Design review of a minibinder against a Eubacteriales spore coat protein

The starting design was a helical minibinder of 81 residues that lay with its second and third helices against a spore coat protein from Eubacteriales.

Target sequence, possibly one domain of the protein: MEEKTMINDIIEDLKFSIKDYQNAICECENIGLRQTLQQIRNNEESLQYDLIKIANLKRYSNPSPKAEIKDIDNLRKQIQ

Starting binder sequence: SMTDEEKKEKIRELLEELKEILEELKKKPGAKTYYPGLIKITANIIKVAEKRQETESPQEVLEFLEDGVRRIKKEVKKKAQ

Structure prediction before any mutation:
């Protein structure tokens, strides 16, 4: 599987995941649970934005794929 | 009202229920694609509740878990429709 396809798949998965978090957050009655889910959702949004920047850099940058592969790997573990 | 020991037993039951739900979600075909957030939310509720047992009262952990279980079950039902 191409690295570009993998990054785009992760970006799309994060969109779906963020929506799931928001649905749960909107119905939380316990403030601790709500804040926990909000923090995780914010972290996922930040990660998705970083991946969008990485995807854009690959269009114009020198090859340095090792750090980007590590980021993809970490994201896959979070999704599981 | 419940005693602290009764609350701790309920906490254990709710954690076991969440762990069963988590395993069921992981077994579904395409779970990574269709339930990426739901699996992660369930796992994080378990992890955070277990950590909160170390520092918070049984009542606080119980309220967190009762709401967490309600949210997960509702989202599971939505996805099944």
């Amino acid at each position: 599987m191409e690295e570009k396809t993998m990054i785009n798949d992760i970006i799309e998965d994060l969109k779906f995941s963020i929506k799931d978090y928001q649905n749960a957050i909107c119905e939380c009655e316990n403030i601790g649970l709500r804040q926990t889910l909000q923090q995780i959702r914010n972290n996922e949004e930040s990660l998705q934005y970083d991946l969008i920047k990485i995807a854009n850099l690959k269009r114009y940058s020198n090859p340095s794929p090792k750090a980007e592969i590590k980021d993809i790997d970490n994201l896959r573990k979070q999704i599981q | 009202s419940m005693t602290d020991e009764e609350k701790k037993e309920k906490i254990r039951e709710l954690l076991e229920e969440l762990k069963e739900i988590l395993e069921e979600l992981k077994k579904k075909p395409g779970a990574k694609t269709y339930y990426p957030g739901l699996i992660k939310i369930t796992a994080n509720i378990i992890k955070v509740a277990e950590k909160r047992q170390e520092t918070e009262s049984p009542q606080e952990v119980l309220e967190f878990l009762e709401d967490g279980v309600r949210r997960i079950k509702k989202e599971v039902k939505k996805k099944a429709q």

The middle of the interface was largely nonpolar. Binder Ile45 and Phe64 met target Leu33, while binder Ile41, Asn44 and Val48 rested on target Tyr21, Ile40 and Thr36, respectively. Binder Asp67 hydrogen-bonded to the backbone of a target loop. Around this centre, the binder's lysines and an arginine formed salt bridges with target Asp20, Glu27, Glu29 and Glu44.

All structures and effects described here were computed, not measured, and real binding may differ. Each mutant was built on and compared with the reference, the best design up to that point. Substitutions are always in the binder, and target residues are labelled as such.

1. The substitution p.Phe64Tyr added a hydroxyl to the helix 3 ring that lay against target Gly32 and Leu33. Computed binding went down sharply, and the mutant could not be placed reliably on the target. The snug, nonpolar site probably offered the hydroxyl neither room nor a hydrogen-bonding partner.

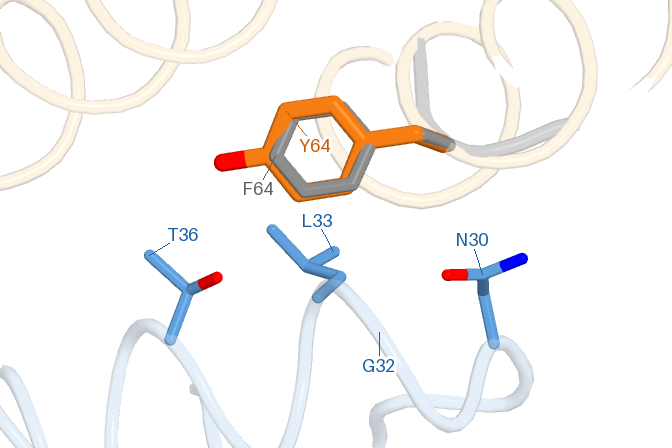
The p.Phe64Tyr mutant is laid onto the reference pose, with the old side chain gray, the new one orange, and target Asn30, Gly32, Leu33 and Thr36 blue. Here and below, any dashes link polar atoms that lie close in one sampled model; the discussion ignores those that don't recur across predictions.

2. In helix 3, p.Asp67Tyr replaced an aspartate that touched target Cys28 and Leu33 and hydrogen-bonded to the backbone of target Glu29 and Asn30. The mutant was a far poorer predicted binder, with no dependable bound arrangement. Those backbone bonds apparently mattered more than relief from the neighbouring negative charge of target Glu29.

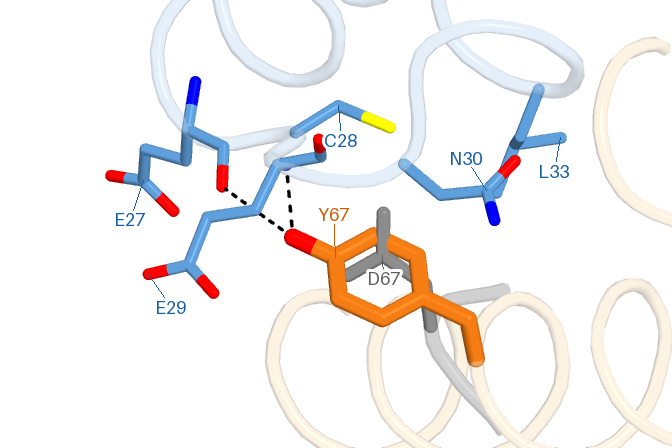
The substitution p.Asp67Tyr is shown beside target Glu27, Cys28, Glu29, Asn30 and Leu33.

3. Val48 of helix 2 leaned on target Thr36, and p.Val48Glu made it longer and acidic. Predicted affinity increased, and this mutant became the reference. Glu48 rested on the same threonine, so the contacts did not explain the gain. Glutamate generally suits a helix better than the beta-branched valine, which may have contributed.

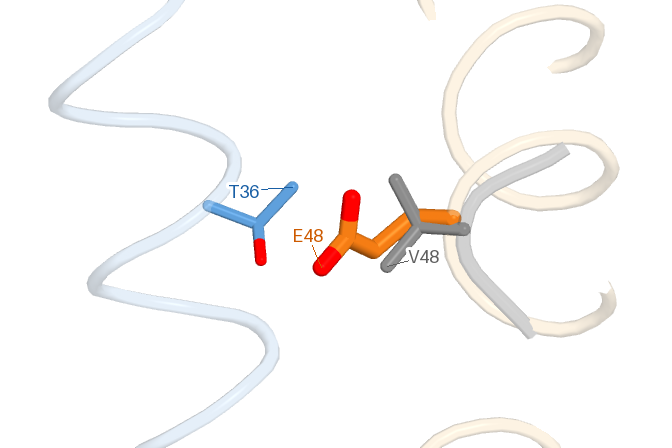
The substitution p.Val48Glu is shown with target Thr36.

4. With p.Ile45Phe, an aromatic ring took the place of the helix 2 isoleucine that contacted target Leu33. This was predicted to impair binding severely. Phe45 still reached that leucine, but the binder sat differently on the target, suggesting that the ring was too bulky for the original fit.

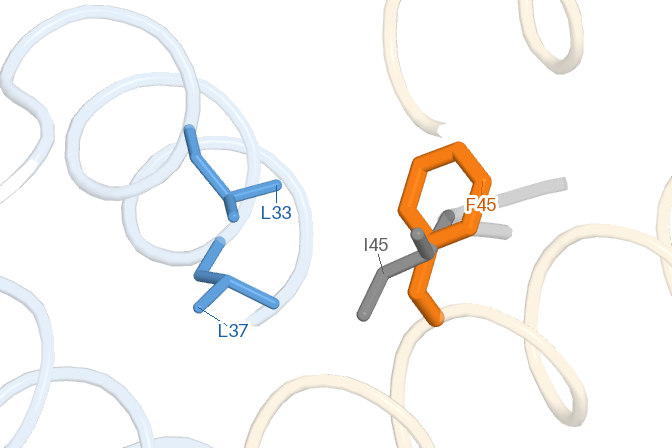
Target Leu33 and Leu37 are drawn beside p.Ile45Phe.

5. This mutant combined p.Asn44Lys in helix 2 with p.Arg70Glu and p.Glu75Leu in helix 3. In the reference, Asn44 hydrogen-bonded to target Tyr21 and touched target Ile40, Arg70 formed a salt bridge with target Glu29, and Glu75 lay near the like-charged target Glu27. Computed binding went down. Lys44 lay against target Thr36 and Ile40 without the hydrogen bond, Glu70 held no lasting contact, and Leu75 only grazed target Asp20 and Ala24. The lost polar interactions may have outweighed new contacts elsewhere, such as that of binder Ile41 with target Leu37, but no single substitution could be blamed.

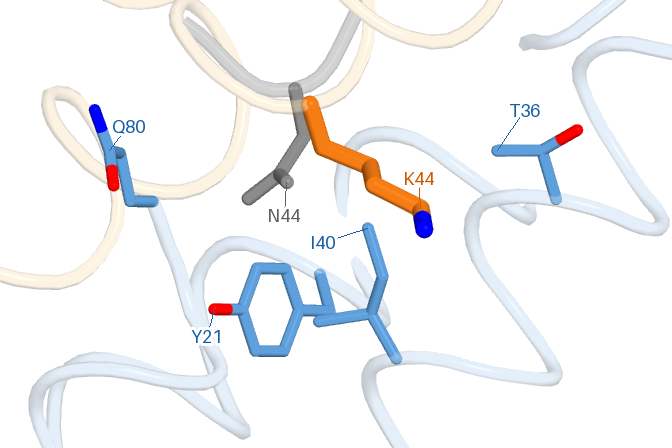
The substitution p.Asn44Lys is shown among target Tyr21, Thr36, Ile40 and Gln80.

6. The substitution p.Phe64Glu put an acid where the ring had covered target Gly32 and Leu33. Predicted affinity decreased greatly, and no convincing complex emerged. Burying a carboxylate against a nonpolar patch would probably strip away its water with little in return.

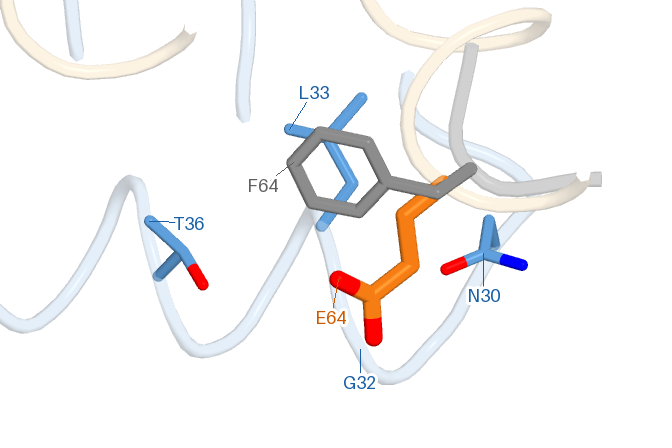
Target Asn30, Gly32, Leu33 and Thr36 surround p.Phe64Glu.

7. Glu63 in helix 3 only brushed target Asn30, and p.Glu63Arg reversed its charge. The result was a poorer predicted binder. Arg63 made the same marginal contact, which left the loss unexplained at the interface. An altered charge balance along the binder's own helix was one possibility.

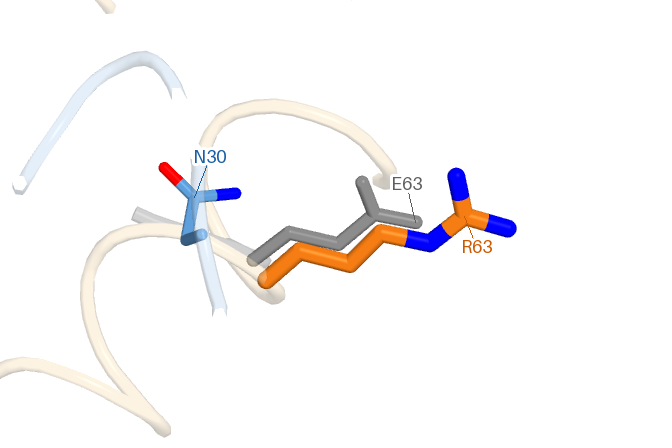
The substitution p.Glu63Arg is shown near target Asn30.

8. In p.Phe64Leu, the ring over target Gly32 and Leu33 gave way to a smaller side chain that was still nonpolar. The change was predicted to diminish binding, though less than tyrosine or glutamate had. Leu64 kept the contact with target Leu33 but lost target Gly32. Glycine leaves its backbone exposed, and a flat ring probably covered that surface better than a branched chain could.

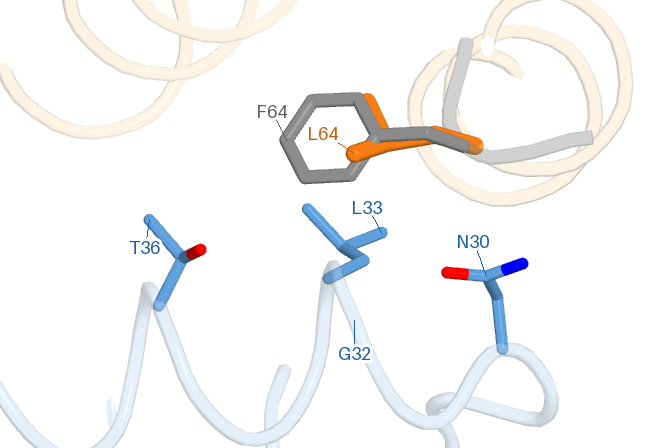
The substitution p.Phe64Leu appears with target Asn30, Gly32, Leu33 and Thr36.

9. The substitution p.Phe64His offered a smaller, polar ring in place of the phenyl group on target Gly32 and Leu33. Computed binding fell steeply, and the binder's position became uncertain. A flat shape alone was apparently insufficient, perhaps because the ring nitrogens needed partners that this patch lacked.

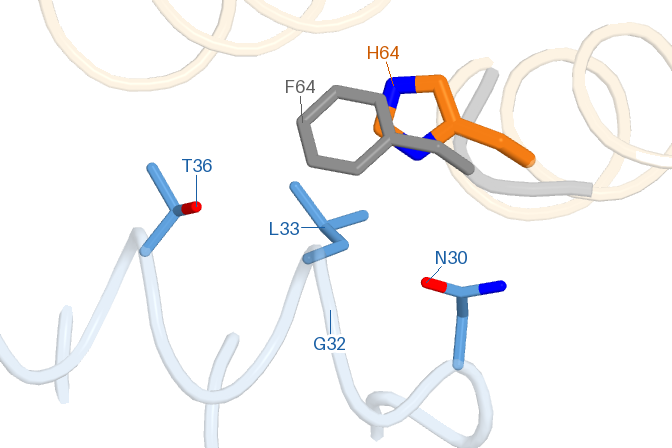
Target Asn30, Gly32, Leu33 and Thr36 are drawn around p.Phe64His.

10. With p.Asp67Leu, a nonpolar residue of similar shape replaced the aspartate bonded to the backbone of target Glu29 and Asn30. Predicted affinity decreased by a wide margin, and no trustworthy pose was found. Taken with the tyrosine result, this suggested that the loop needed the carboxylate's hydrogen bonds, and that filling the space was not enough.

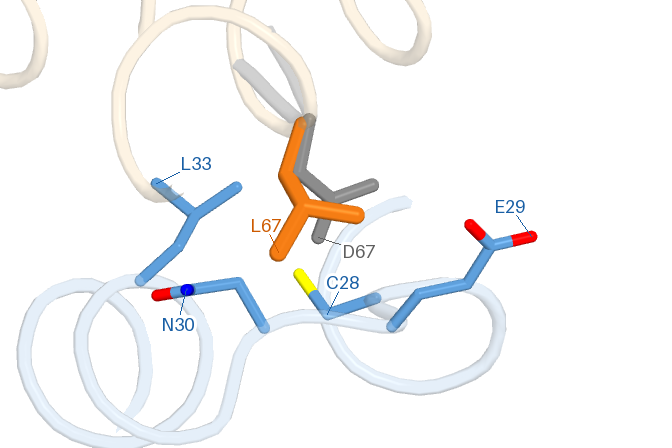
The p.Asp67Leu mutant is laid onto the reference pose beside target Cys28, Glu29, Asn30 and Leu33.

11. Ile41 in helix 2 sat against target Asp20 and Tyr21, and p.Ile41Thr made it shorter and more polar while keeping its branching. This mutant was a much poorer predicted binder and had no well-defined place on the target. Threonine probably supplied too little nonpolar surface to nestle against the tyrosine.

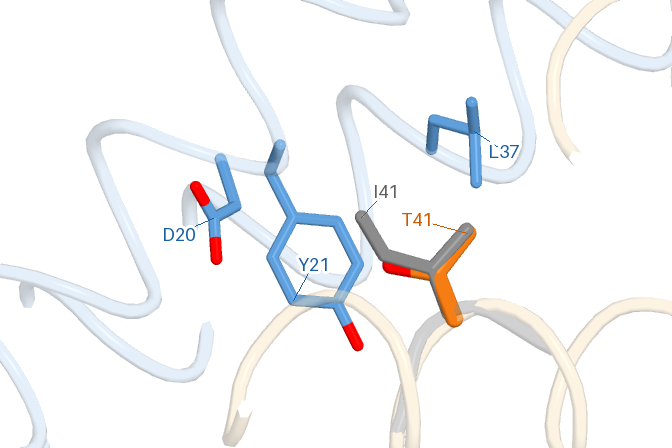
The p.Ile41Thr mutant is overlaid on the reference pose with target Asp20, Tyr21 and Leu37.

12. The substitutions p.Lys40Asn, p.Phe64Ser and p.Asp67Arg came together. Lys40 in helix 2 had hydrogen-bonded to target Ser17 and paired with target Glu44, Phe64 had covered target Gly32 and Leu33, and Asp67 had held the target loop. The combination was predicted to impair binding heavily, and it gave no reliable complex. Its effects could not be separated, although a salt bridge, nonpolar packing and backbone hydrogen bonds were plausibly all lost at once.

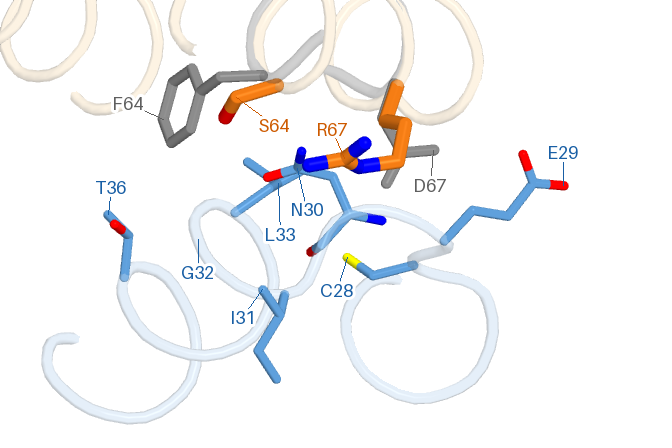
The substitutions p.Asp67Arg and p.Phe64Ser are laid onto the reference pose, with target Cys28 through Leu33 and Thr36.

13. In p.Asn44Phe, a large ring replaced the amide that bonded to target Tyr21 and touched target Ile40. Computed binding went far down, leaving no credible pose to inspect. The position seemed to favor a compact hydrogen-bonding group, a reading also consistent with the earlier mutant carrying Lys44.

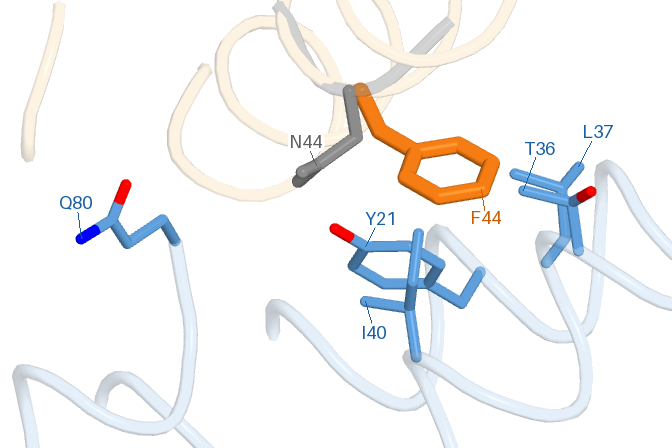
The p.Asn44Phe mutant is overlaid on the reference pose among target Tyr21, Thr36, Leu37, Ile40 and Gln80.

14. The substitution p.Lys40Val removed the long, charged side chain that reached target Ser17 and Glu44. A large decrease in predicted affinity followed. Val40 settled against target Tyr21 but could make neither the hydrogen bond nor the salt bridge, and the nonpolar contact was probably a poor exchange for them.

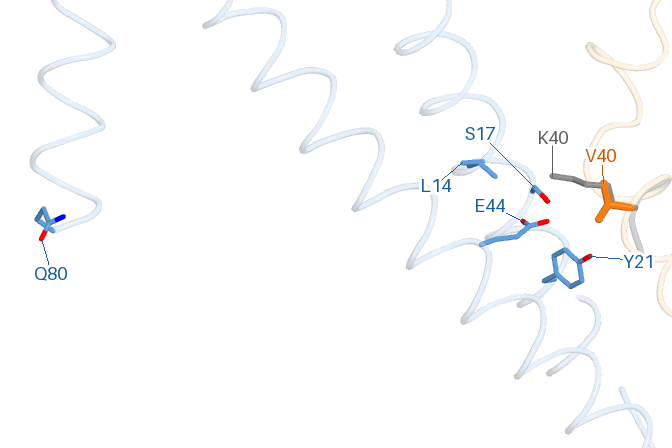
The substitution p.Lys40Val is shown with target Leu14, Ser17, Tyr21, Glu44 and Gln80.

15. This mutant carried p.Pro36Lys and p.Glu48Ala in helix 2 and p.Pro58Asp in helix 3. Neither proline had a persistent target contact in the reference, while Glu48 rested on target Thr36. Together the substitutions were predicted to improve binding, and the mutant became the reference. Lys36 formed a salt bridge with target Asp13, Ala48 scarcely reached target Thr36, and Asp58 made no stable contact. Binder Arg52 also gained a hydrogen bond to the backbone of target Gly32. The added charge pair, more room for Arg52 or the removal of prolines might each have helped, but none was tested alone.

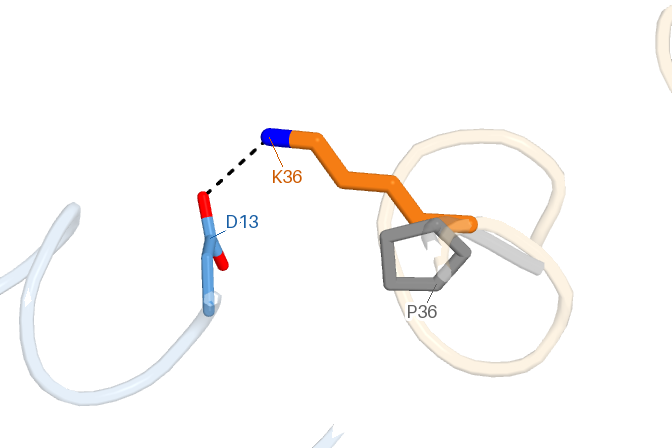
The substitution p.Pro36Lys is shown with target Asp13.

16. The substitutions p.Ile41Asn, p.Ile45Leu and p.Phe64Leu altered the nonpolar centre, where Ile41 met target Asp20 and Tyr21, Ile45 met target Leu33, and Phe64 met target Gly32 and Leu33. Predicted binding was greatly diminished, and the binder found no clear seat. Leu64 had been unfavorable alone, and a polar residue at position 41 echoed the threonine mutant, so both probably contributed. The effect of Leu45 remained unknown.

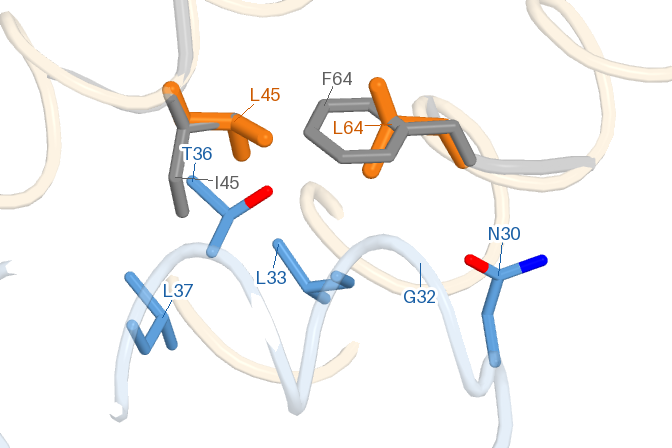
The substitutions p.Phe64Leu and p.Ile45Leu are laid onto the reference pose near target Asn30, Gly32, Leu33, Thr36 and Leu37.

17. With p.Arg52Thr, helix 2 lost an arginine that lay on target Gly32 and hydrogen-bonded both to its backbone and to target Thr36. Computed binding dropped sharply, and the complex could not be modelled with confidence. Threonine was presumably too short to span the gap to those partners.

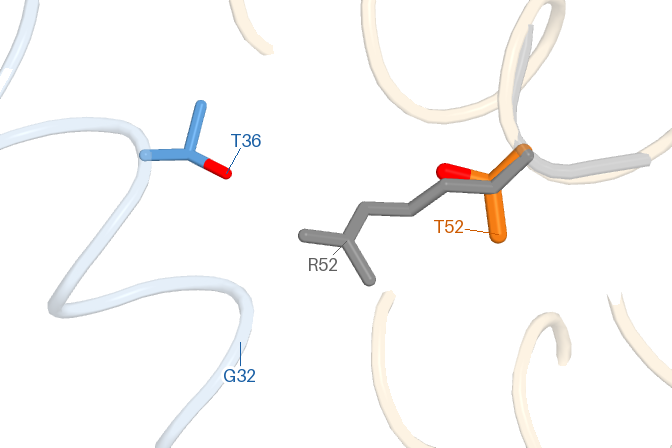
The p.Arg52Thr mutant is overlaid on the reference pose beside target Gly32 and Thr36.

18. Arg71 in helix 3 lay along target Glu27 and Cys28 and hydrogen-bonded to the backbone of the former; p.Arg71Val made it small and nonpolar. This was predicted to boost binding greatly, and the mutant became the reference. Val71 fitted against target Ala24, Glu27 and Cys28. Binder Ile41 now reached target Ala24 too, while binder Arg70 took over the backbone bond to target Glu27 and leaned on target Glu29. The compact side chain probably let the surfaces close around the alanine while its neighbour preserved the polar link.

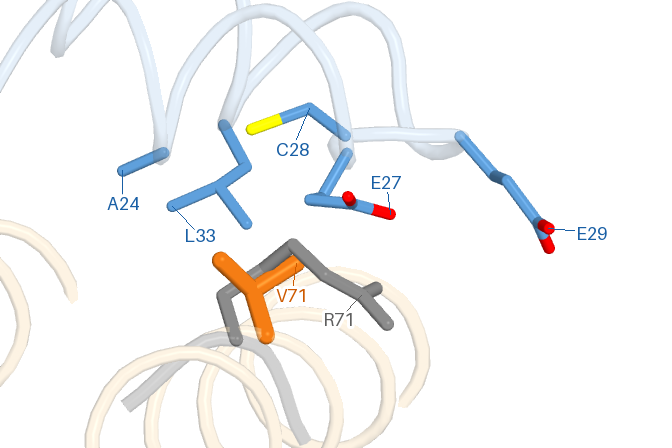
The substitution p.Arg71Val is shown among target Ala24, Glu27, Cys28, Glu29 and Leu33.

Mutant 18 was the best design overall, a far better predicted binder than the start, with a confidently modelled interface. It differed from the starting design by p.Pro36Lys, p.Val48Ala, p.Pro58Asp and p.Arg71Val.

Final binder sequence: SMTDEEKKEKIRELLEELKEILEELKKKPGAKTYYKGLIKITANIIKAAEKRQETESDQEVLEFLEDGVRVIKKEVKKKAQ

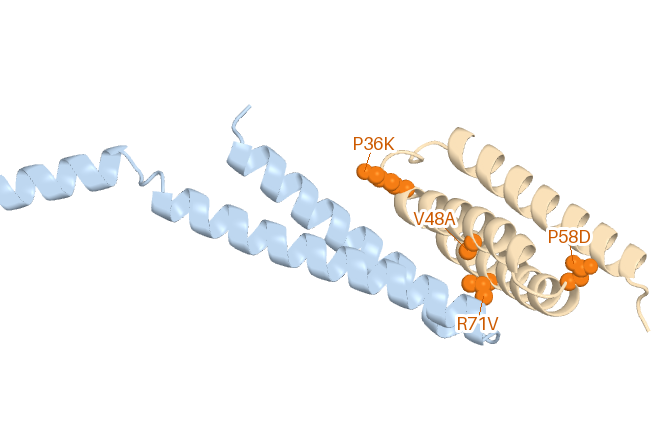
The whole final complex is shown with the target pale blue, the binder pale orange, and the side chains that differ from the start as orange spheres.

Against this target, the predictions favored a closely fitted nonpolar centre. On the binder, that meant phenylalanine at position 64 over target Gly32 and Leu33, isoleucine at 45 against target Leu33, isoleucine at 41 beside target Tyr21, and a compact valine at 71 by target Ala24 and Cys28.

They also favored polar side chains of suitable reach around that centre: binder Asp67 for the backbone of target Glu29 and Asn30, Asn44 for target Tyr21, Lys40 for target Ser17 and Glu44, and Arg52 for target Gly32 and Thr36. At the rim, binder Lys36, Arg70, Lys74, Lys78 and Lys79 paired with the target's acidic residues, although none was tested in isolation. Position 48 accepted both glutamate and alanine.

The predictions argued against polar groups at binder positions 41 and 64, aromatic bulk at 44, 45 and 67, a nonpolar stand-in for Asp67, and short side chains at 40 and 52. Nor did they reward positive charge everywhere on this acidic surface, since glutamate was preferred to arginine at 63, and valine was strongly preferred to it at 71.